The site on this target, a nuclear transport factor 2 family protein from Actinomycetes, poses a mixed chemical problem. Several arginines and a lysine lie among prolines and other nonpolar residues, mostly in loops, so a binder has to cover greasy surface while accommodating positive charge.

Target sequence: MTGTPSTREIVETFTAARGRNDADSISALLAENVEWHPPYAVRPRPFVGRDRVVKALTGGTTGPILDVDSIKREILETVVDGDTGVVRQLMTATLHSGGEYRNEYCWVYHCADGQIVRLFEYGDSLATARAGFVPLRPGE

Starting binder, 68 residues: MEDEYIPVKELKELYDQDGSEEEKLNRLKERVTKASAYNIREQLHQMPPSELSDDFTDALYSAILYVQ

Backbone model:
């Protein structure tokens, strides 16, 4: 009651910091041993550790495919139950290959002690694959 | 188009040569091809995490994405 942010505050502040690509604000909201779990088809193992996750979330995983400066993020919905927050997020960006990328992500956050300890990424897997985030066997 | 096979061990040897992190990533980007990306990813999925450093793994996944 005396200064710990609510789960809603944590996840919405984190999403806003992602929208600004603000590595310091992102880092401040992550636990030291945080785990980011991308969709299995994109990356089968989580990123573990605050510094590694910050680097990955601020352009390390999107930069090869997307113009990072074009990325826009909008909260569509936030649902909270205890220490779990779910944020539905619209992301748009310009693809390096040309055209526009649009994906409505569903992020699931687990919080403890005012920080995010785990985050799970879900989204439109067809959009993700078509953008190039999932390498296809040649000829597919 | 056929799959191209590049052993992850070969890629690690390239990565481990002296240089900055940018130079190491660029070596991987120059060696990885679109034809090899799928197979490299499949090799990484099968390897125990203890056999690869996080820095190498992240650089290699980045190179795979770059050639898409």
């Amino acid at each position: 009651m005396t200064g710990t942010p609510s789960t809603r505050e944590i996840v919405e502040t984190f999403t806003a910091a992602r929208g600004r690509n603000d590595a310091d604000s992102i880092s401040a909201l992550l636990a030291e041993n945080v785990e980011w779990h991308p969709p299995y088809a994109v990356r089968p193992r989580p990123f573990v550790g605050r510094d590694r996750v910050v680097k990955a979330l601020t352009g390390g995983t999107t930069g090869p495919i997307l113009d990072v400066d074009s990325i826009k993020r909008e909260i569509l919905e936030t649902v909270v139950d205890g220490d779990t927050g779910v944020v539905r997020q619209l992301m748009t960006a310009t693809l390096h290959s040309g055209g526009e990328y649009r994906n409505e992500y569903c992020w699931v956050y687990h919080c403890a002690d005012g920080q995010i300890v785990r985050l799970f990424e879900y989204g439109d897997s067809l959009a993700t694959a078509r953008a190039g985030f999932v390498p296809l066997r040649p000829g597919e | 188009m056929e799959d191209e096979y590049i052993p992850v061990k070969e890629l690690k040897e390239l990565y481990d040569q002296d240089g900055s992190e940018e130079e190491k990533l660029n070596r991987l980007k120059e060696r990885v091809t679109k034809a090899s990306a799928y197979n490299i990813r499949e090799q990484l999925h099968q390897m125990p995490p203890s056999e690869l450093s996080d820095d190498f793994t992240d650089a290699l996944y980045s190179a795979i994405l770059y050639v898409q």

The starting design, which served as the first reference, met the target mainly through its third and fourth helices and nearby loops. Each variant added mutations to the reference, the best binder up to that point. All structures and effects on binding described here were computed, and none was measured.

## Variant 1

With Pro49→Asp and Gln68→Leu, computed binding went down sharply. Asp49 replaced a packing contact with a salt bridge to target Arg45, but the binder's His45 lost its backbone hydrogen bond to that arginine. At the binder's C-terminus, Leu68 kept contact with target Pro135 and gave up Gly132. The new charge pair was evidently not enough, though either mutation could have caused the drop.

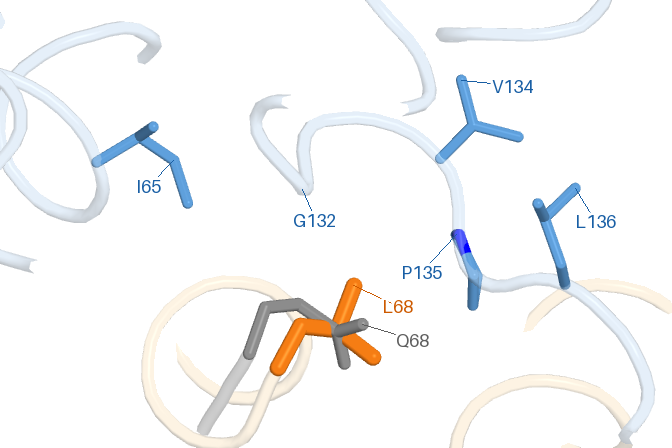
Gln68→Leu near target Gly132 and Pro135, with the old side chain gray, the new one orange and target residues blue. These views use one predicted model apiece and draw its polar contacts as dashes; only those that persist from model to model count as bonds in the text.

## Variant 2

Met1→Pro with Gln68→Ile was predicted to bind far worse. Met1 had rested on target Pro138, and Gln68 on target Gly132 and Pro135. The variant could not be placed reliably on the target, so its contacts offered no explanation.

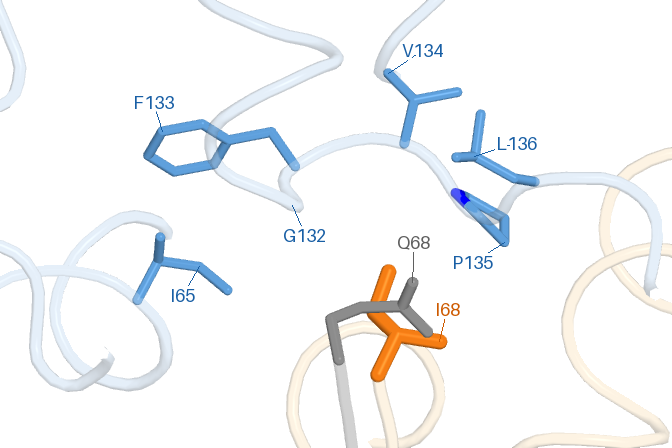
Gln68→Ile beside target Ile65, Gly132 and Pro135.

## Variant 3

Ala37→Gln, Ile40→Val and Arg41→His, all in helix 3, lowered computed binding. Gln37 lay against target Pro135, which alanine had only grazed, and position 40 made no lasting contact either way. His41 hydrogen-bonded to the backbone of target Val42 instead of Ala41. The binder's His45 traded its bond to target Arg45 for one to Tyr40, and its Gln68 left target Pro135. These mixed changes pointed to no single cause.

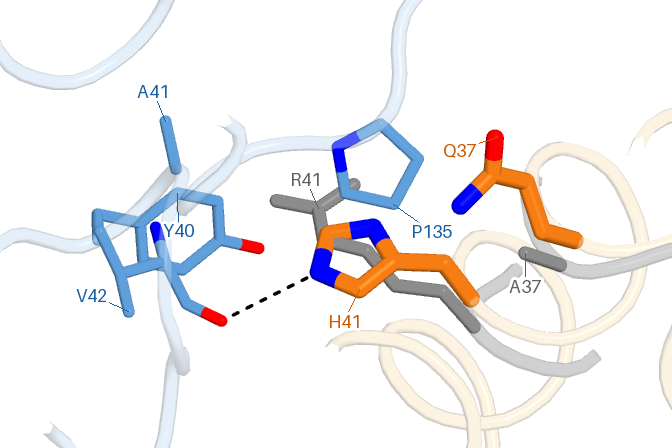
Arg41→His and Ala37→Gln with target Tyr40, Ala41, Val42 and Pro135.

## Variant 4

Computed binding went up with Pro49→Ala and Thr57→Asp. On helix 4, Thr57 had hardly reached target Arg43, whereas Asp57 formed salt bridges with both Arg43 and Arg45. A carboxylate between two positive groups was the likeliest source of the gain, although the mutations were not separated. Ala49 made less contact with target Arg45 than proline had, and binder His45 again lost its bond to that residue. Both mutations entered the reference.

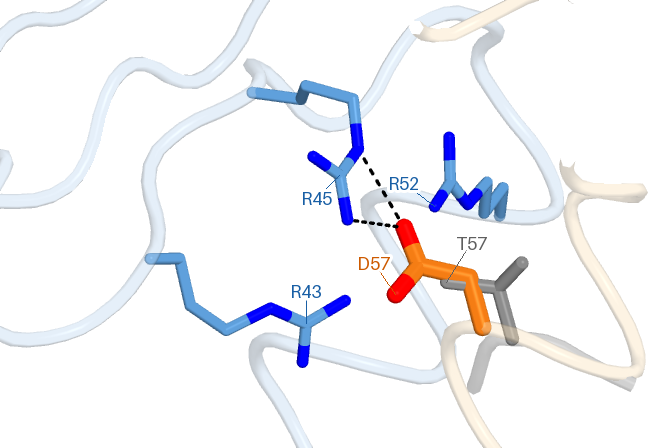
Thr57→Asp among target Arg43, Arg45 and Arg52.

## Variant 5

The combination of Arg41→His, Met47→Tyr and Asp57→Glu was predicted to bind better. His41 hydrogen-bonded to the backbones of both target Ala41 and Val42, where arginine had bonded only to Ala41. Glu57, one methylene longer than aspartate, bridged target Arg45 and Arg52 instead of Arg43 and Arg45. Tyr47 lost methionine's backbone bond to target Arg45, while binder Asp58 gained contact with target Phe47.

His41 had also appeared in variant 3, so it did not guarantee a gain. All three mutations were carried forward in the new reference.

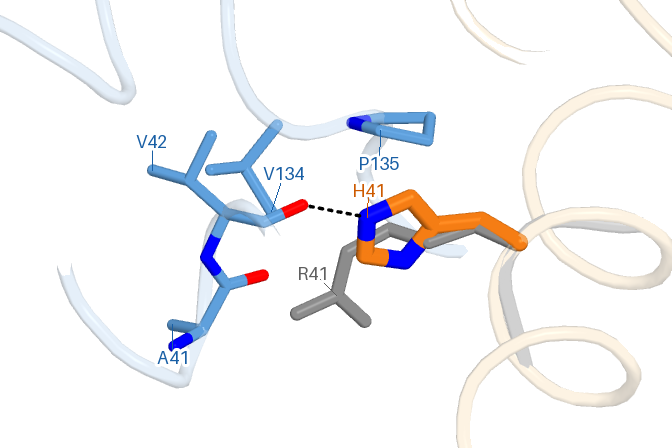
Arg41→His next to target Ala41, Val42, Val134 and Pro135.

## Variant 6

Asp54→Glu, Tyr61→Gln and Ile64→Leu brought a large fall in computed binding. Glu54 preserved the salt bridge to target Arg52. Gln61 offered target Arg43 a hydrogen bond in place of an aromatic ring, and Leu64 lost isoleucine's packing against target Pro135. The binder's Glu21 and Glu57 also lost their bridges to target Lys55 and Arg52, respectively. One hydrogen bond probably could not repay the lost packing and charge pairs.

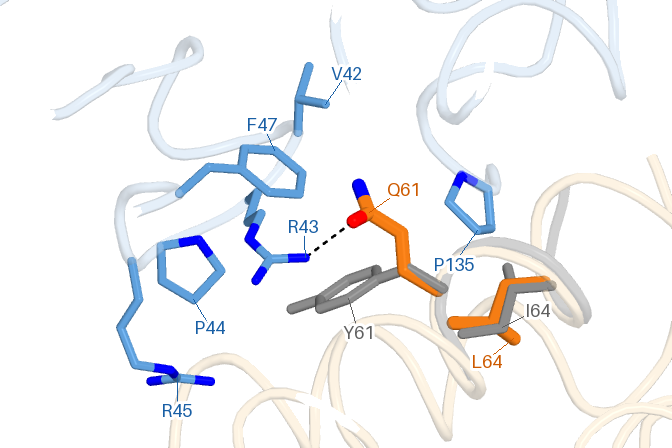
Tyr61→Gln and Ile64→Leu with target Arg43, Pro44 and Pro135.

## Variant 7

The binder carrying Glu57→Arg and Leu65→Tyr was predicted to bind much worse. Arg57 put positive charge beside target Arg45 and Arg52, where glutamate had made two salt bridges. Tyr65 touched the same target residues as leucine: Pro64, Ile65 and Phe133. Repulsion was the more obvious explanation, though the bulkier ring may have contributed.

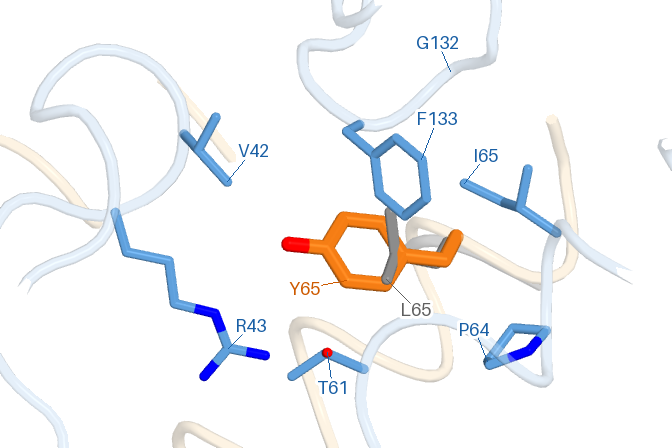
Leu65→Tyr beside target Pro64, Ile65 and Phe133.

## Variant 8

Computed binding dropped steeply with Leu44→Ala and Glu57→Asn. Ala44 no longer made the backbone hydrogen bond to target Arg45. Neutral Asn57 lay against that arginine but could replace neither salt bridge. Binder Leu52 and Asp54 picked up interactions with target Arg45, apparently too little to compensate.

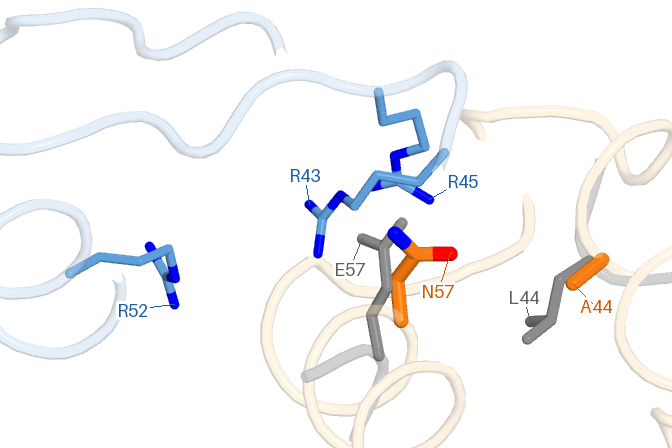
Glu57→Asn and Leu44→Ala near target Arg43, Arg45 and Arg52.

## Variant 9

Glu21→His, Leu44→Val and Leu65→Ile gave a binder predicted to bind worse. Val44 kept the backbone bond to target Arg45, and the binder's new Ile65 kept all of leucine's partners. The clearest loss was on helix 2, where His21 could not sustain the salt bridge to target Lys55. That suggested a useful charge pair, although the two β-branched replacements may also have suited their helices less well.

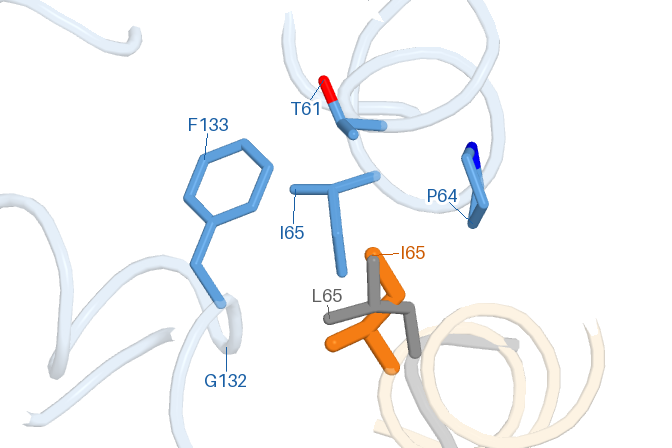
Leu65→Ile facing target Pro64, Ile65 and Phe133.

## Variant 10

After Ala49→Tyr and Tyr61→Arg, computed binding was far lower. Tyr49 added packing against target Arg45, and Arg61 hydrogen-bonded to the backbone of target Val42. However, Arg61 also brought its charge close to target Arg43 and Arg45, and binder Glu57 lost its bridge to target Arg52. The electrostatic cost plausibly outweighed the added contacts.

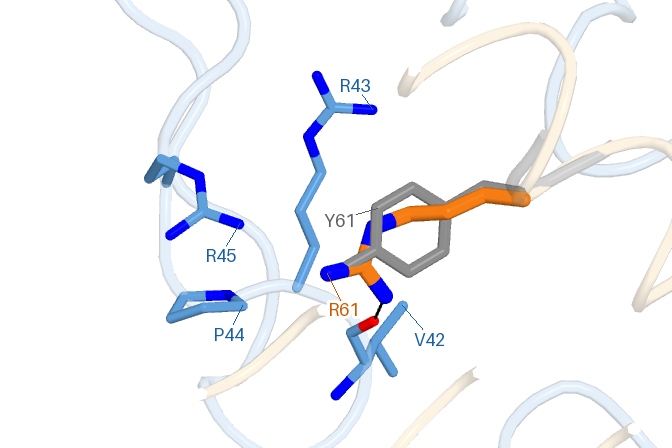
Tyr61→Arg alongside target Val42, Arg43, Pro44 and Arg45.

## Variant 11

Leu44→Arg together with Leu52→Phe was predicted to weaken binding greatly. Arg44 lay against target Pro44 and lost the backbone bond to target Arg45, while Phe52 made one to that arginine. Although unmutated, binder Glu57 lost both salt bridges, and Glu21 lost its own. Binder Asp54 gained a bridge to target Arg45, but the rearranged charge network seemed a poor substitute.

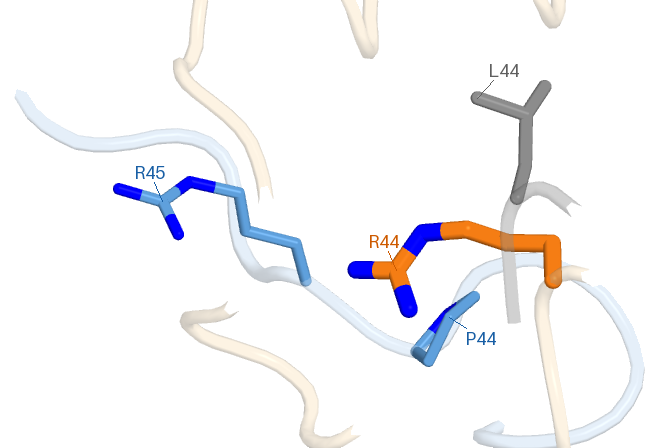
Leu44→Arg by target Pro44 and Arg45.

## Variant 12

Computed binding went down by a wide margin with Leu44→Val, Glu57→Val and Ile64→Ser. Val57 could only pack against target Arg45, and the small, polar Ser64 lost target Pro135. Val44 made no stable contact here, unlike in variant 9, so its backbone bond seemed to depend on its surroundings. As in variants 8 and 11, binder Asp54 paired with target Arg45 without rescuing the result.

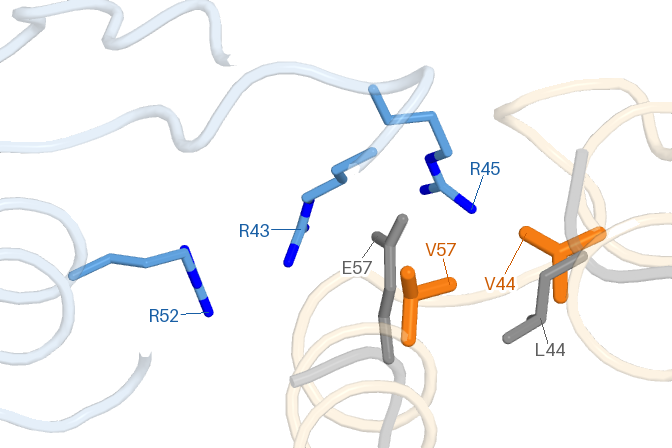
Glu57→Val and Leu44→Val with target Arg43, Arg45 and Arg52.

## Variant 13

Tyr47→Ile and Tyr66→Phe left computed binding essentially unchanged. Position 47 only brushed target Arg45 with either side chain, and Phe66 sat on target Pro64 as tyrosine had. Neither the ring at 47 nor the hydroxyl at 66 appeared important. The reference kept both tyrosines.

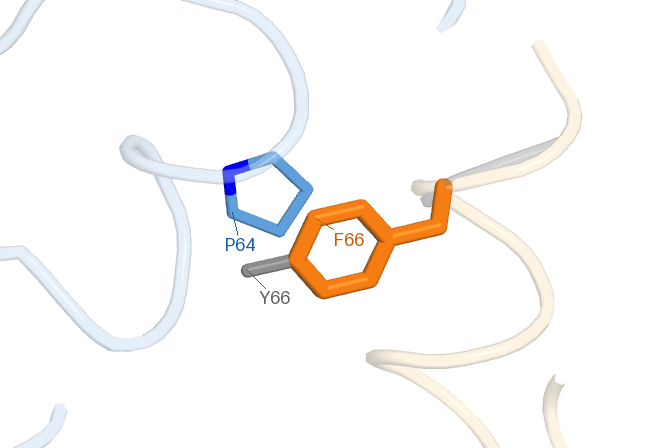
Tyr66→Phe next to target Pro64.

## Variant 14

A large loss of computed binding followed His45→Ile and Asp58→Gln. Histidine had packed against target Tyr40 and hydrogen-bonded to its backbone, whereas Ile45 retained only the contact with target Pro44. Gln58 stayed on target Phe47 but lost the salt bridges to Arg43 and Arg52. Other binder acids formed new bridges, including Asp55 with target Arg52, yet these apparently could not replace the original polar contacts.

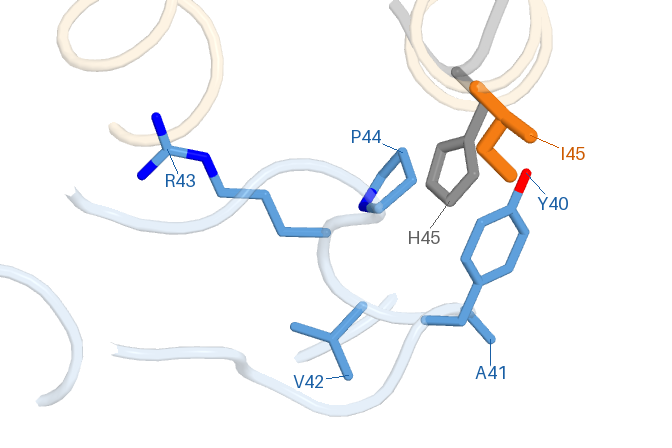
His45→Ile beside target Tyr40, Ala41 and Pro44.

## Variant 15

With Glu57→Lys and Tyr61→Phe, the binder was predicted to bind far worse. Phe61 kept the packing on target Arg43 and added Pro44, while Lys57 removed two salt bridges and placed positive charge near target Arg45. The parallel with variant 7 implicated charge reversal, though a role for the tyrosine hydroxyl was not excluded.

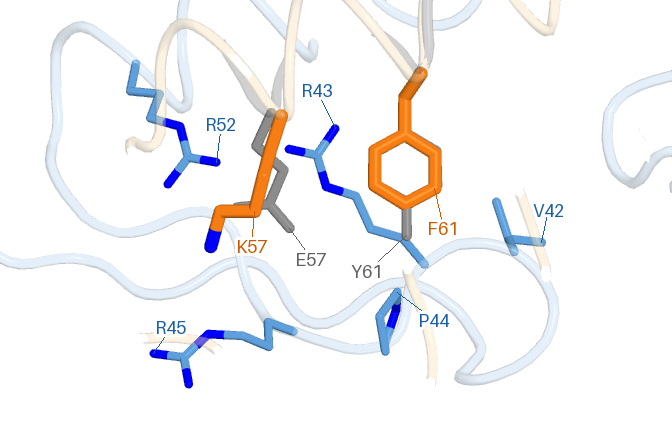
Tyr61→Phe and Glu57→Lys among target Arg43, Pro44, Arg45 and Arg52.

## Variant 16

Met1→Val, His41→Ser and Tyr61→Glu reduced computed binding. Val1 scarcely reached target Pro138. Ser41 stayed against target Pro135 but lost both hydrogen bonds to the target backbone. Glu61 packed on target Arg43 without forming a salt bridge, so the extra acid seemed to offer little in return for the lost ring.

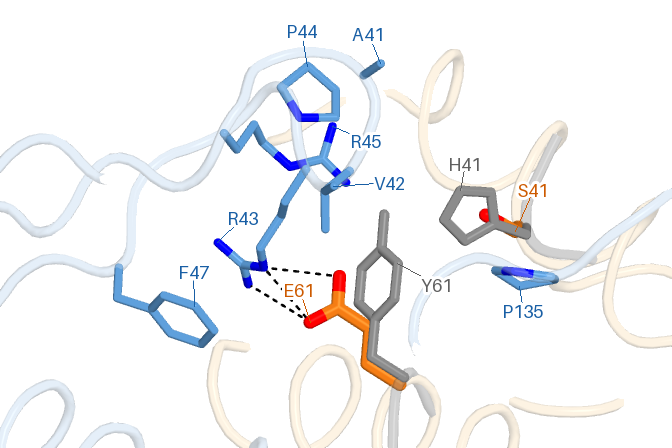
His41→Ser and Tyr61→Glu near target Ala41, Val42, Arg43 and Pro135.

## What the target favors

Variant 5 was the best design overall. It differed from the start by Arg41→His, Met47→Tyr, Pro49→Ala and Thr57→Glu, had a confidently modelled interface, and was predicted to bind far better.

Its sequence: MEDEYIPVKELKELYDQDGSEEEKLNRLKERVTKASAYNIHEQLHQYPASELSDDFEDALYSAILYVQ

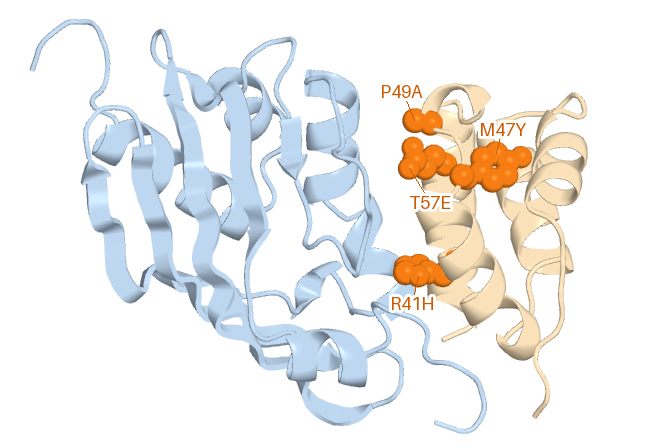
The whole final complex, with the target pale blue, the binder pale orange and the side chains that differ from the start as orange spheres.

Above all, the predictions favored acids on helix 4, with binder Asp54, Glu57 and Asp58 facing target Arg43, Arg45 and Arg52. Both improvements placed an acid at 57, and every variant that removed it fared far worse. Binder Glu21 added a bridge to target Lys55. On helix 3, the favored arrangement had His41 and His45 hydrogen-bonding to the target backbone from Tyr40 to Val42, with Leu44 bonded through its backbone to target Arg45.

The preferred packing put binder Tyr61 on target Arg43, Ile64 on target Pro135, and Leu65 on target Pro64, Ile65 and Phe133. Binder Tyr38, never varied, covered target Pro135 to Pro138, and Gln68 also met Pro135. Position 47 tolerated isoleucine, and position 66 phenylalanine.

Because mutations always came in groups, these preferences remained inferences. The predictions argued against positive charge at binder positions 57 and 61, neutral replacements for the bridging acids, and trading established packing or backbone hydrogen bonds for an isolated new contact.